Biochemist: What is the starting design, and how does it sit on its target?

The target is the ATP synthase epsilon chain of Buchnera aphidicola subsp. Schizaphis graminum: MDFYLDIVSVEKRIFSGLVDRIQVSGSEGEMGIYPGHTQLLSIIKPGVIYIFHKNKTEECLYISGGILEVQPSVVSILADVAIRGIDLDRKRVVKAKKQAEEYFKKETTNVKKDDVLLEISKAIAKLRVLEIMDKFKK

The starting minibinder has 70 residues: MSERERARLQAIRILRRFYPRAERHIVRLQRQLRAAGGDGPRARRLRRQLTNARQAREYAARLLAKALAQ

Backbone model:
Amino acid sequence: MDFYLDIVSVEKRIFSGLVDRIQVSGSEGEMGIYPGHTQLLSIIKPGVIYIFHKNKTEECLYISGGILEVQPSVVSILADVAIRGIDLDRKRVVKAKKQAEEYFKKETTNVKKDDVLLEISKAIAKLRVLEIMDKFKK
Amino acid sequence: MSERERARLQAIRILRRFYPRAERHIVRLQRQLRAAGGDGPRARRLRRQLTNARQAREYAARLLAKALAQ
């Protein structure tokens, strides 16, 4: 059994097609979405989305955070940024993480520190996607 | 029109369709929570679901504002 998955960001359409299941990082932890899953509206934290295709292959994507809408036959993910692992630039991700960490050391307000901590977590998630892709041997 | 602009417009259409669904879902959860009463396992689950749905609506609002400001 499968369901249609639609992943869209503000800047591009990332994925549309039939899949067996997905795994995302919800507010309460990792969760799997399977065909026939109960209707659900939830936030997705920055992290990795795993897609399990009908032919048993896997792929993964970075997501900066987003919303998940589960309906009986269609699952939609709406994100600010979603990037396939193949499209990530390792040097740029490492640079962004370093810059955010340096800014965090200098920032004195709790509000701005929370924003910078979010940017650091996004960079860590992108590095995790790159690590997973290395194991897949593009 | 560019591929970026097409994606932005598609995201706006999805987000605008999403809000009535999110509002109905929040209202349904509020009713179910009221009916459950107390602090049992069902009530706790419904509170978590309600929190998640409200956060999703808030996040969607931020995405919509970003897309509209382009």

Structural biologist: Two helices lie against the target's strands and loops. Binder Ile14, Leu15, Phe18 and Leu63 cover a hydrophobic patch around target Leu41, Ile67 and Leu78, while binder Lys66 pairs with target Asp80. All structures and binding changes here are computed, and none is confirmed by measurement.

Biochemist: The first variant is Gln10→Lys/Leu15→Ile/Tyr59→Met. What happens?

Structural biologist: Originally, Gln10 touches target Val8 and Leu15 touches target Leu78. Tyr59 covers target Ile43, Gly65, Gly66 and Ile67, hydrogen-bonding to the Gly65 backbone. Computed binding goes up sharply, making this the parent for subsequent variants. Lys10 adds a salt bridge to target Asp6, Ile15 keeps its contact, and flexible Met59 lies over the glycines and Ile67. Charge pairing and fit may both contribute, but no mutation is isolated.

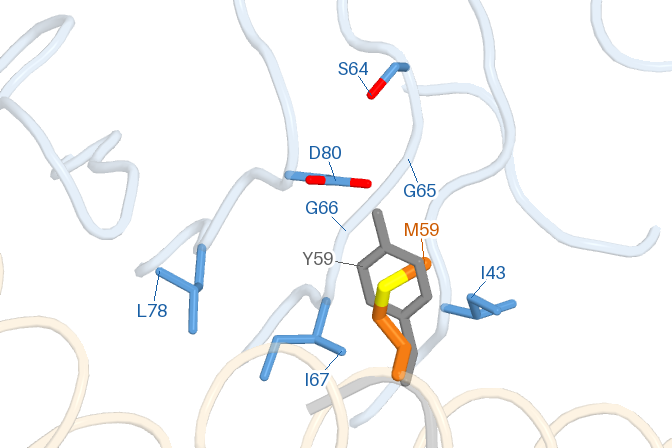
Tyr59→Met is shown near target Gly65, Gly66 and Ile67, with the old side chain gray, the new one orange and target residues blue. The close-ups each come from a single predicted structure, whose polar contacts are dashed; the text follows the consensus of the predictions, so the two can differ.

Biochemist: What about Ala56→Leu/Arg62→Leu/Leu63→Gly?

Structural biologist: Ala56 meets target Ile43, Arg62 pairs with target Asp80, and Leu63 contacts target Leu78 and Asp80. Predicted binding is greatly reduced. No reliable arrangement emerges, so crowding, a lost salt bridge and glycine's weak helix preference are only possible explanations.

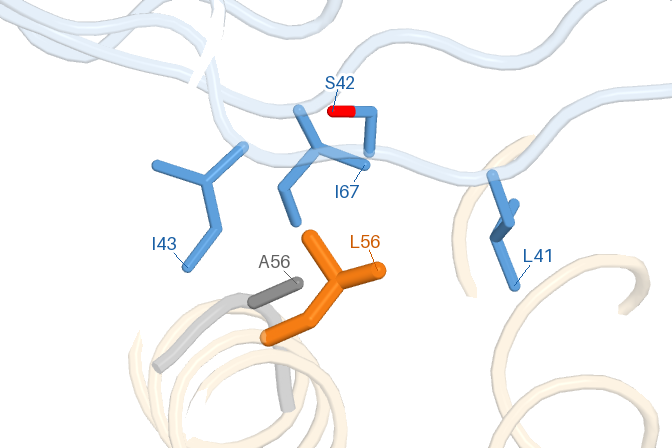
Ala56→Leu is shown near target Leu41, Ser42 and Ile43.

Biochemist: And Arg21→Lys/Gln55→Leu/Leu63→Met?

Structural biologist: On the target, Arg21 hydrogen-bonds to Gln39, touches Leu41 and pairs with Glu69; Gln55 grazes Ile43, and Leu63 meets Leu78 and Asp80. The modelled interaction gets much weaker, with no dependable placement to explain why.

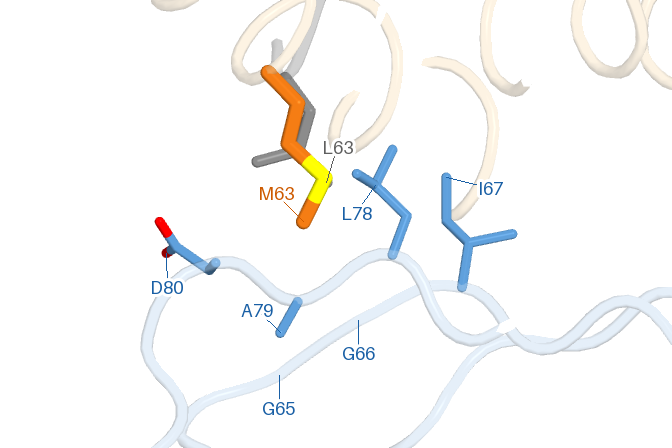
Leu63→Met is shown near target Ile67, Leu78 and Asp80.

Biochemist: How does Arg21→Ser/Gln55→Ile/Met59→Gln fare?

Structural biologist: This changes positions 21 and 55 again, plus the methionine covering target Gly65 through Ile67. It is expected to hurt considerably. Ser21 loses the hydrogen bond and salt bridge, Ile55 makes no lasting contact, and Gln59 retains only target Gly65. Shorter reach at 21 and added polarity at 59 may both matter.

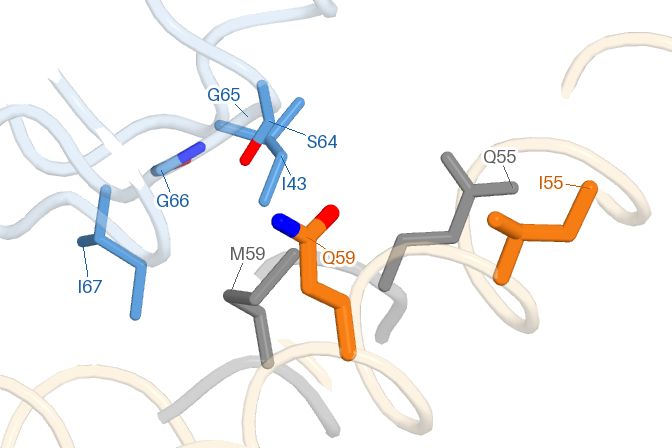
Met59→Gln and Gln55→Ile are shown near target Ile43, Gly65 and Ile67.

Biochemist: What does Arg21→Lys/Glu23→Ala/Gly40→Arg do?

Structural biologist: Of these, only Arg21 steadily engages the target, at Gln39, Leu41 and Glu69. Predicted binding is essentially unchanged, so the parent stays. Lys21 keeps the latter two contacts, suggesting that either long, positive side chain serves.

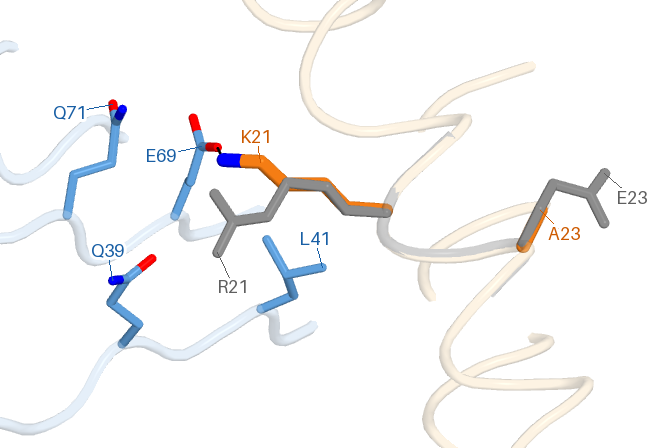
Arg21→Lys and Glu23→Ala are shown with target Gln39, Leu41 and Glu69.

Biochemist: And Arg4→Lys/Leu63→Met?

Structural biologist: Arg4 rests against target Glu11, and Leu63 against target Leu78 and Asp80. Computed binding goes down. Met63 keeps its partners and adds target Ile67, whereas Lys4 only brushes target Val10 and Glu11. That looser contact may contribute, along with losses elsewhere.

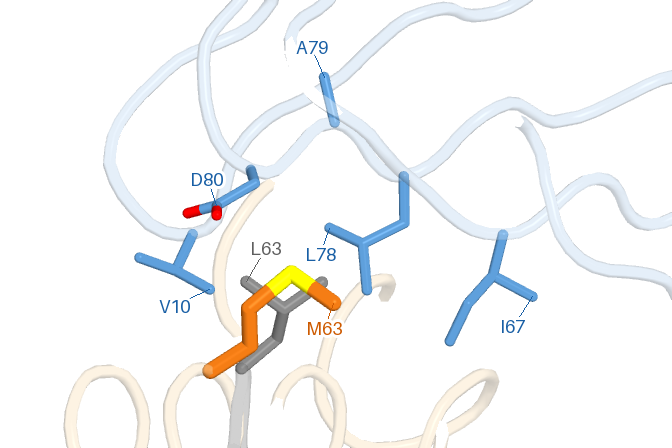
Leu63→Met is shown beside target Val10, Ile67, Leu78 and Asp80.

Biochemist: What comes of Ala11→Gln/Met59→Ser/Arg62→Pro?

Structural biologist: Ala11 nestles against target Val10 and Leu78, Met59 covers the target's glycine pair, and Arg62 bridges to target Asp80. The variant is predicted to destabilize the complex severely. The binder docks differently, with Gln11 by target Leu41, Ser59 by target Asp6 and Arg13, and Pro62 disengaged. Extra bulk at 11, lost hydrophobic surface or a helical proline could each be responsible.

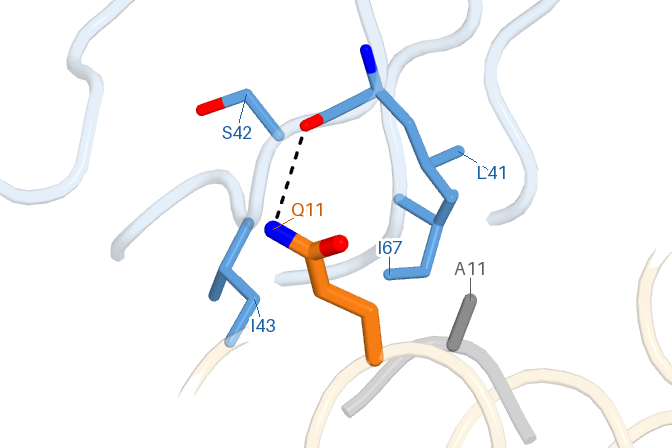
Ala11→Gln is shown near target Leu41, Ile43 and Ile67, with the old binder overlaid on the new pose.

Biochemist: How about Arg8→Phe/Phe18→Ser/Arg21→Ile?

Structural biologist: Arg8 shares a backbone hydrogen bond with target Val10, Phe18 covers target Leu41 and Ile67, and Arg21 pairs with target Glu69. The modelled interaction gets weaker. Ser18 hydrogen-bonds to Glu69 but leaves Ile67, and the backbone bond and position 21's salt bridge disappear. The new polar contact apparently cannot compensate.

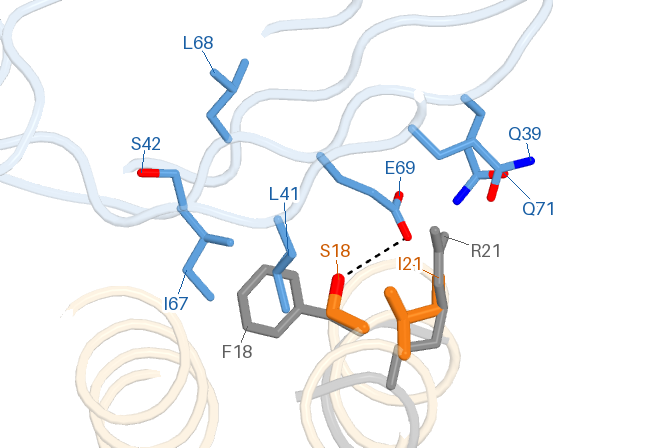
Phe18→Ser and Arg21→Ile are shown near target Leu41, Ile67 and Glu69.

Biochemist: And Ala56→Arg/Lys66→Tyr?

Structural biologist: Ala56 sits against target Ile43, while Lys66 touches target Val10 and pairs with target Asp80. Computed binding goes down steeply, and the binder's placement is uncertain. Arginine may be too bulky at 56, and tyrosine cannot supply lysine's charge.

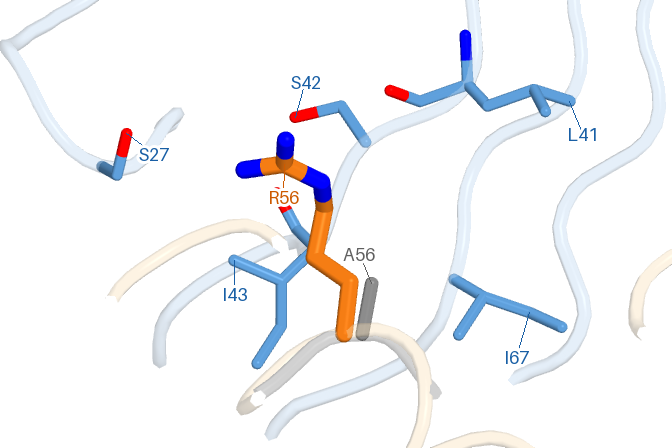
Ala56→Arg is shown near target Ser42 and Ile43, with the variant overlaid on the parent's pose.

Biochemist: What happens with Phe18→Gln/Arg62→Leu?

Structural biologist: Phe18 contacts target Leu41 and Ile67, and Arg62 pairs with target Asp80. Predicted binding is strongly reduced. The binder shifts, Gln18 trades Ile67 for a hydrogen bond to target Glu69, and Leu62 finds no steady partner. Both lost hydrophobic cover and lost charge pairing plausibly count.

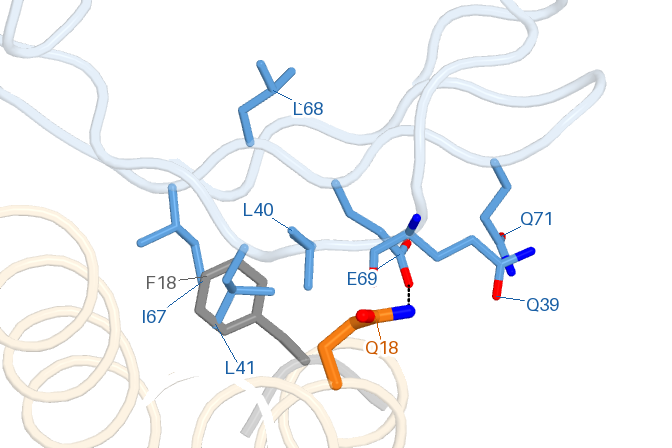
Phe18→Gln is shown near target Leu41, Ile67 and Glu69.

Biochemist: What about Ile14→Thr/Asn52→Ala?

Structural biologist: Ile14 touches target Ser76, and Asn52 hydrogen-bonds to target Ser27. The pair is expected to hurt. Thr14 now meets target Leu78, Ala52 meets target Ser42 without a hydrogen bond, and binder Arg17 loses its salt bridge to target Glu69. Those polar losses may explain it.

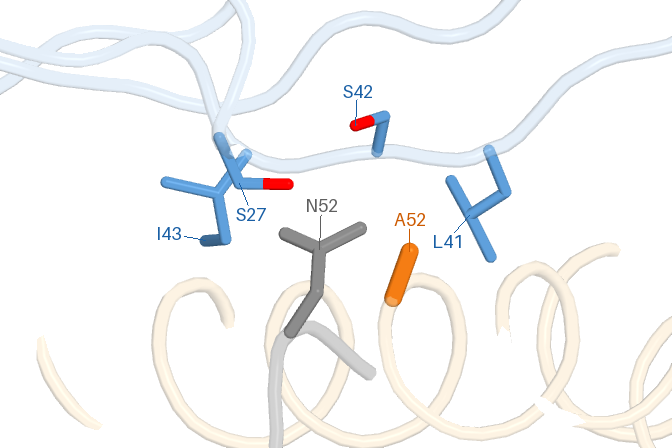
Asn52→Ala is shown near target Ser27, Ser42 and Ile43.

Biochemist: And Asn52→Asp/Leu63→Arg/Ala67→Tyr?

Structural biologist: On the target, Asn52 engages Ser27, Leu63 meets Leu78 and Asp80, and Ala67 touches Val10. The modelled interaction gets far weaker, with no trustworthy docking. Conceivably, aspartate repels target Glu28, arginine suits the hydrophobic patch poorly, or tyrosine crowds Val10.

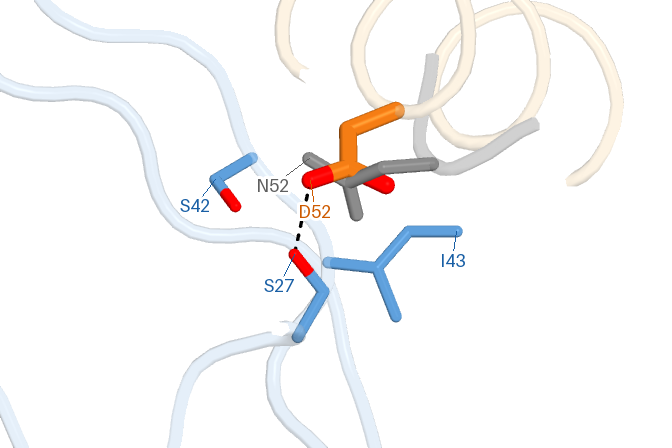
Asn52→Asp is shown beside target Ser27, Ser42 and Ile43.

Biochemist: How does Phe18→Ile/Asn52→Tyr/Ala67→Phe compare?

Structural biologist: Phe18 covers target Leu41 and Ile67, with Asn52 at target Ser27 and Ala67 at target Val10. Computed binding goes down markedly. Tyr52 gains a hydrogen bond to target Glu28 and Phe67 reaches target Ser9, but Ile18 misses Ile67, and binder Ala11 leaves target Val10 and Leu78. The new rings may disturb the close central fit.

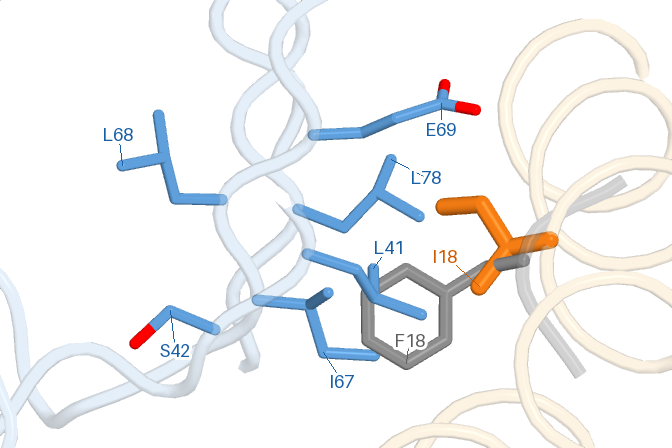
Phe18→Ile is shown near target Leu41, Ile67 and Glu69.

Biochemist: What does Arg4→Tyr/Met59→Tyr do?

Structural biologist: Arg4 contacts target Glu11, and Met59 spans target Gly65 through Ile67. This is predicted to destabilize the complex greatly, leaving no credible pose. Methionine may suit 59 better, but the starting design docks with tyrosine there, so position 4 could also be responsible.

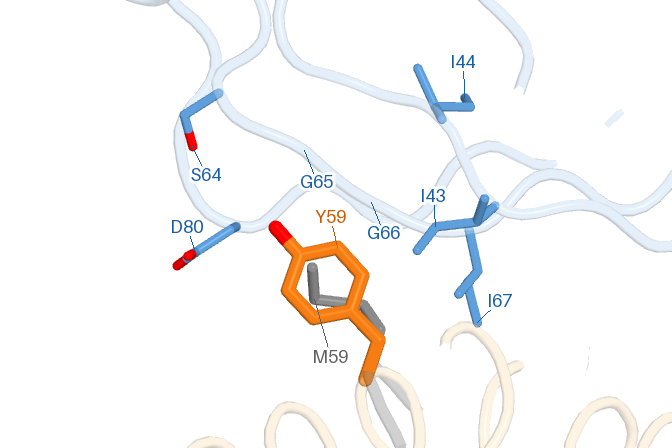
Met59→Tyr is shown near target Gly65, Gly66 and Ile67, with the variant overlaid on the parent's pose.

Biochemist: And Arg21→Lys/Leu63→Met?

Structural biologist: Arg21 engages target Gln39, Leu41 and Glu69, and Leu63 meets target Leu78 and Asp80. Predicted binding is about unchanged, and the parent stays. Lys21 hydrogen-bonds to the Leu41 backbone, and Met63 adds target Ile67. The earlier variant that also carries Gln55→Leu fares far worse, implicating that leucine in this background, though glutamine's marginal contact doesn't explain why.

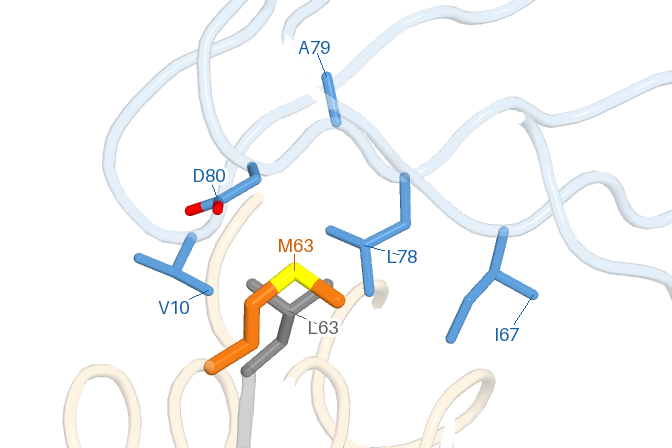
Leu63→Met is shown with target Ile67, Leu78 and Asp80.

Biochemist: What about Arg21→Lys/Ala53→Asn?

Structural biologist: Arg21 has those same partners, while Ala53 has no steady one. Predicted binding is improved, and this becomes the parent. Lys21 keeps target Leu41 and Glu69, and Asn53 only skims Leu41. Binder His25 now reaches Leu41 too, and binder Asn52 exchanges its hydrogen bond to target Ser27 for bonds to target Ser42 and the Ile43 backbone. Since Lys21 also appears in neutral variants, Asn53 may help indirectly, but it is never tried alone.

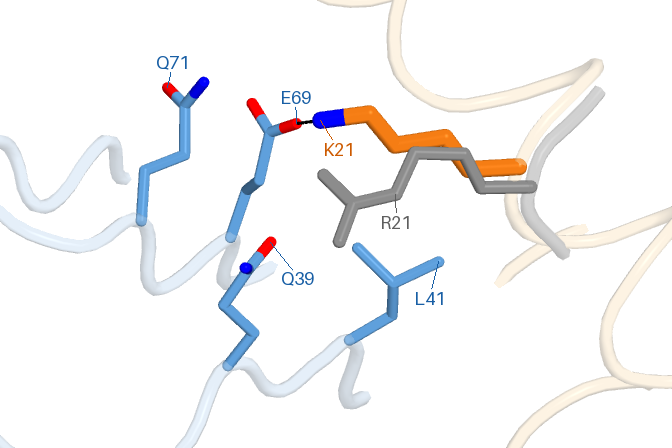
Arg21→Lys is shown near target Gln39, Leu41 and Glu69.

Biochemist: How does Ile15→Met/Asn52→Arg fare?

Structural biologist: Ile15 touches target Leu78, and Asn52 bonds to target Ser42 and Ile43. The modelled interaction gets much weaker. Met15 keeps Leu78, but Arg52 loses those bonds, and the binder shifts, breaking its Arg8 backbone bond to target Val10. Arginine is possibly too long for asparagine's site.

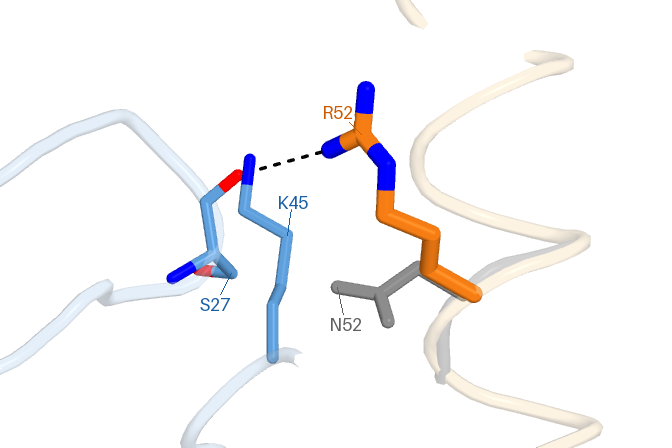
Asn52→Arg is shown near target Ser27 and Lys45, with the old binder overlaid on the new pose.

Biochemist: And Ala22→Gln/Asn52→His?

Structural biologist: Ala22 grazes target Leu41, and Asn52 makes the same hydrogen bonds. Computed binding goes down. Gln22 remains marginal, His52 lies against target Ser27 and Glu28 without hydrogen bonding, and binder His25 leaves Leu41. Histidine probably cannot reproduce asparagine's bonding geometry.

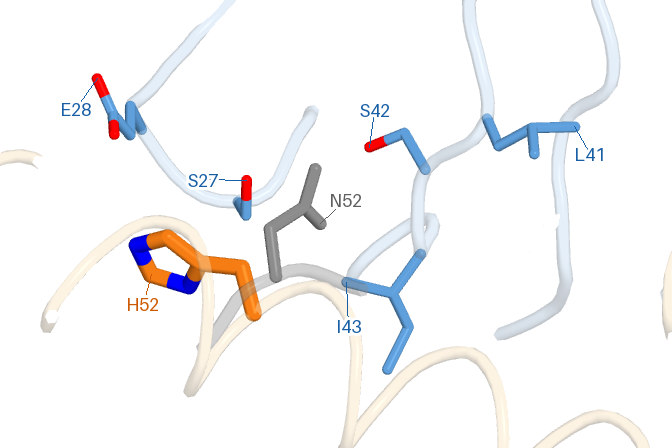
Asn52→His is shown near target Ser27, Glu28, Ser42 and Ile43.

Biochemist: Which design comes out best overall?

Structural biologist: The one carrying Gln10→Lys/Leu15→Ile/Arg21→Lys/Ala53→Asn/Tyr59→Met, with a confidently modelled interface and predicted binding far above the starting design's.

Its sequence is: MSERERARLKAIRIIRRFYPKAERHIVRLQRQLRAAGGDGPRARRLRRQLTNNRQAREMAARLLAKALAQ

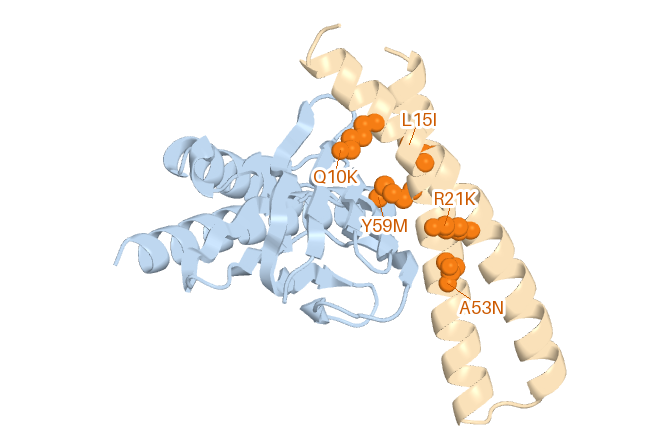
The final complex is shown with the target pale blue, the binder pale orange and side chains differing from the start as orange spheres.

Biochemist: So what does this target want from a binder?

Structural biologist: The predictions favor a closely fitted hydrophobic centre: Phe18 over target Leu41 and Ile67, Met59 across target Gly65 and Gly66, and Ile15 and Leu63 against target Leu78, with methionine apparently tolerated at 63. Alanine seems to suit binder positions 11, 56 and 67.

Around that centre, they favor long, positive side chains facing acids: Lys10 for target Asp6, Arg17 and Lys21 for target Glu69, Arg48 for target Glu28, and Arg62 and Lys66 for target Asp80. Binder Asn52 supplies compact hydrogen bonding, and every variant replacing it has weaker predicted binding.

They disfavor enlarging those alanines, replacing Phe18, putting polar residues at 59 or leucine at 55, removing the paired charges, and placing glycine or proline in the second helix. Because the mutations come in groups, most of these individual preferences remain inferences.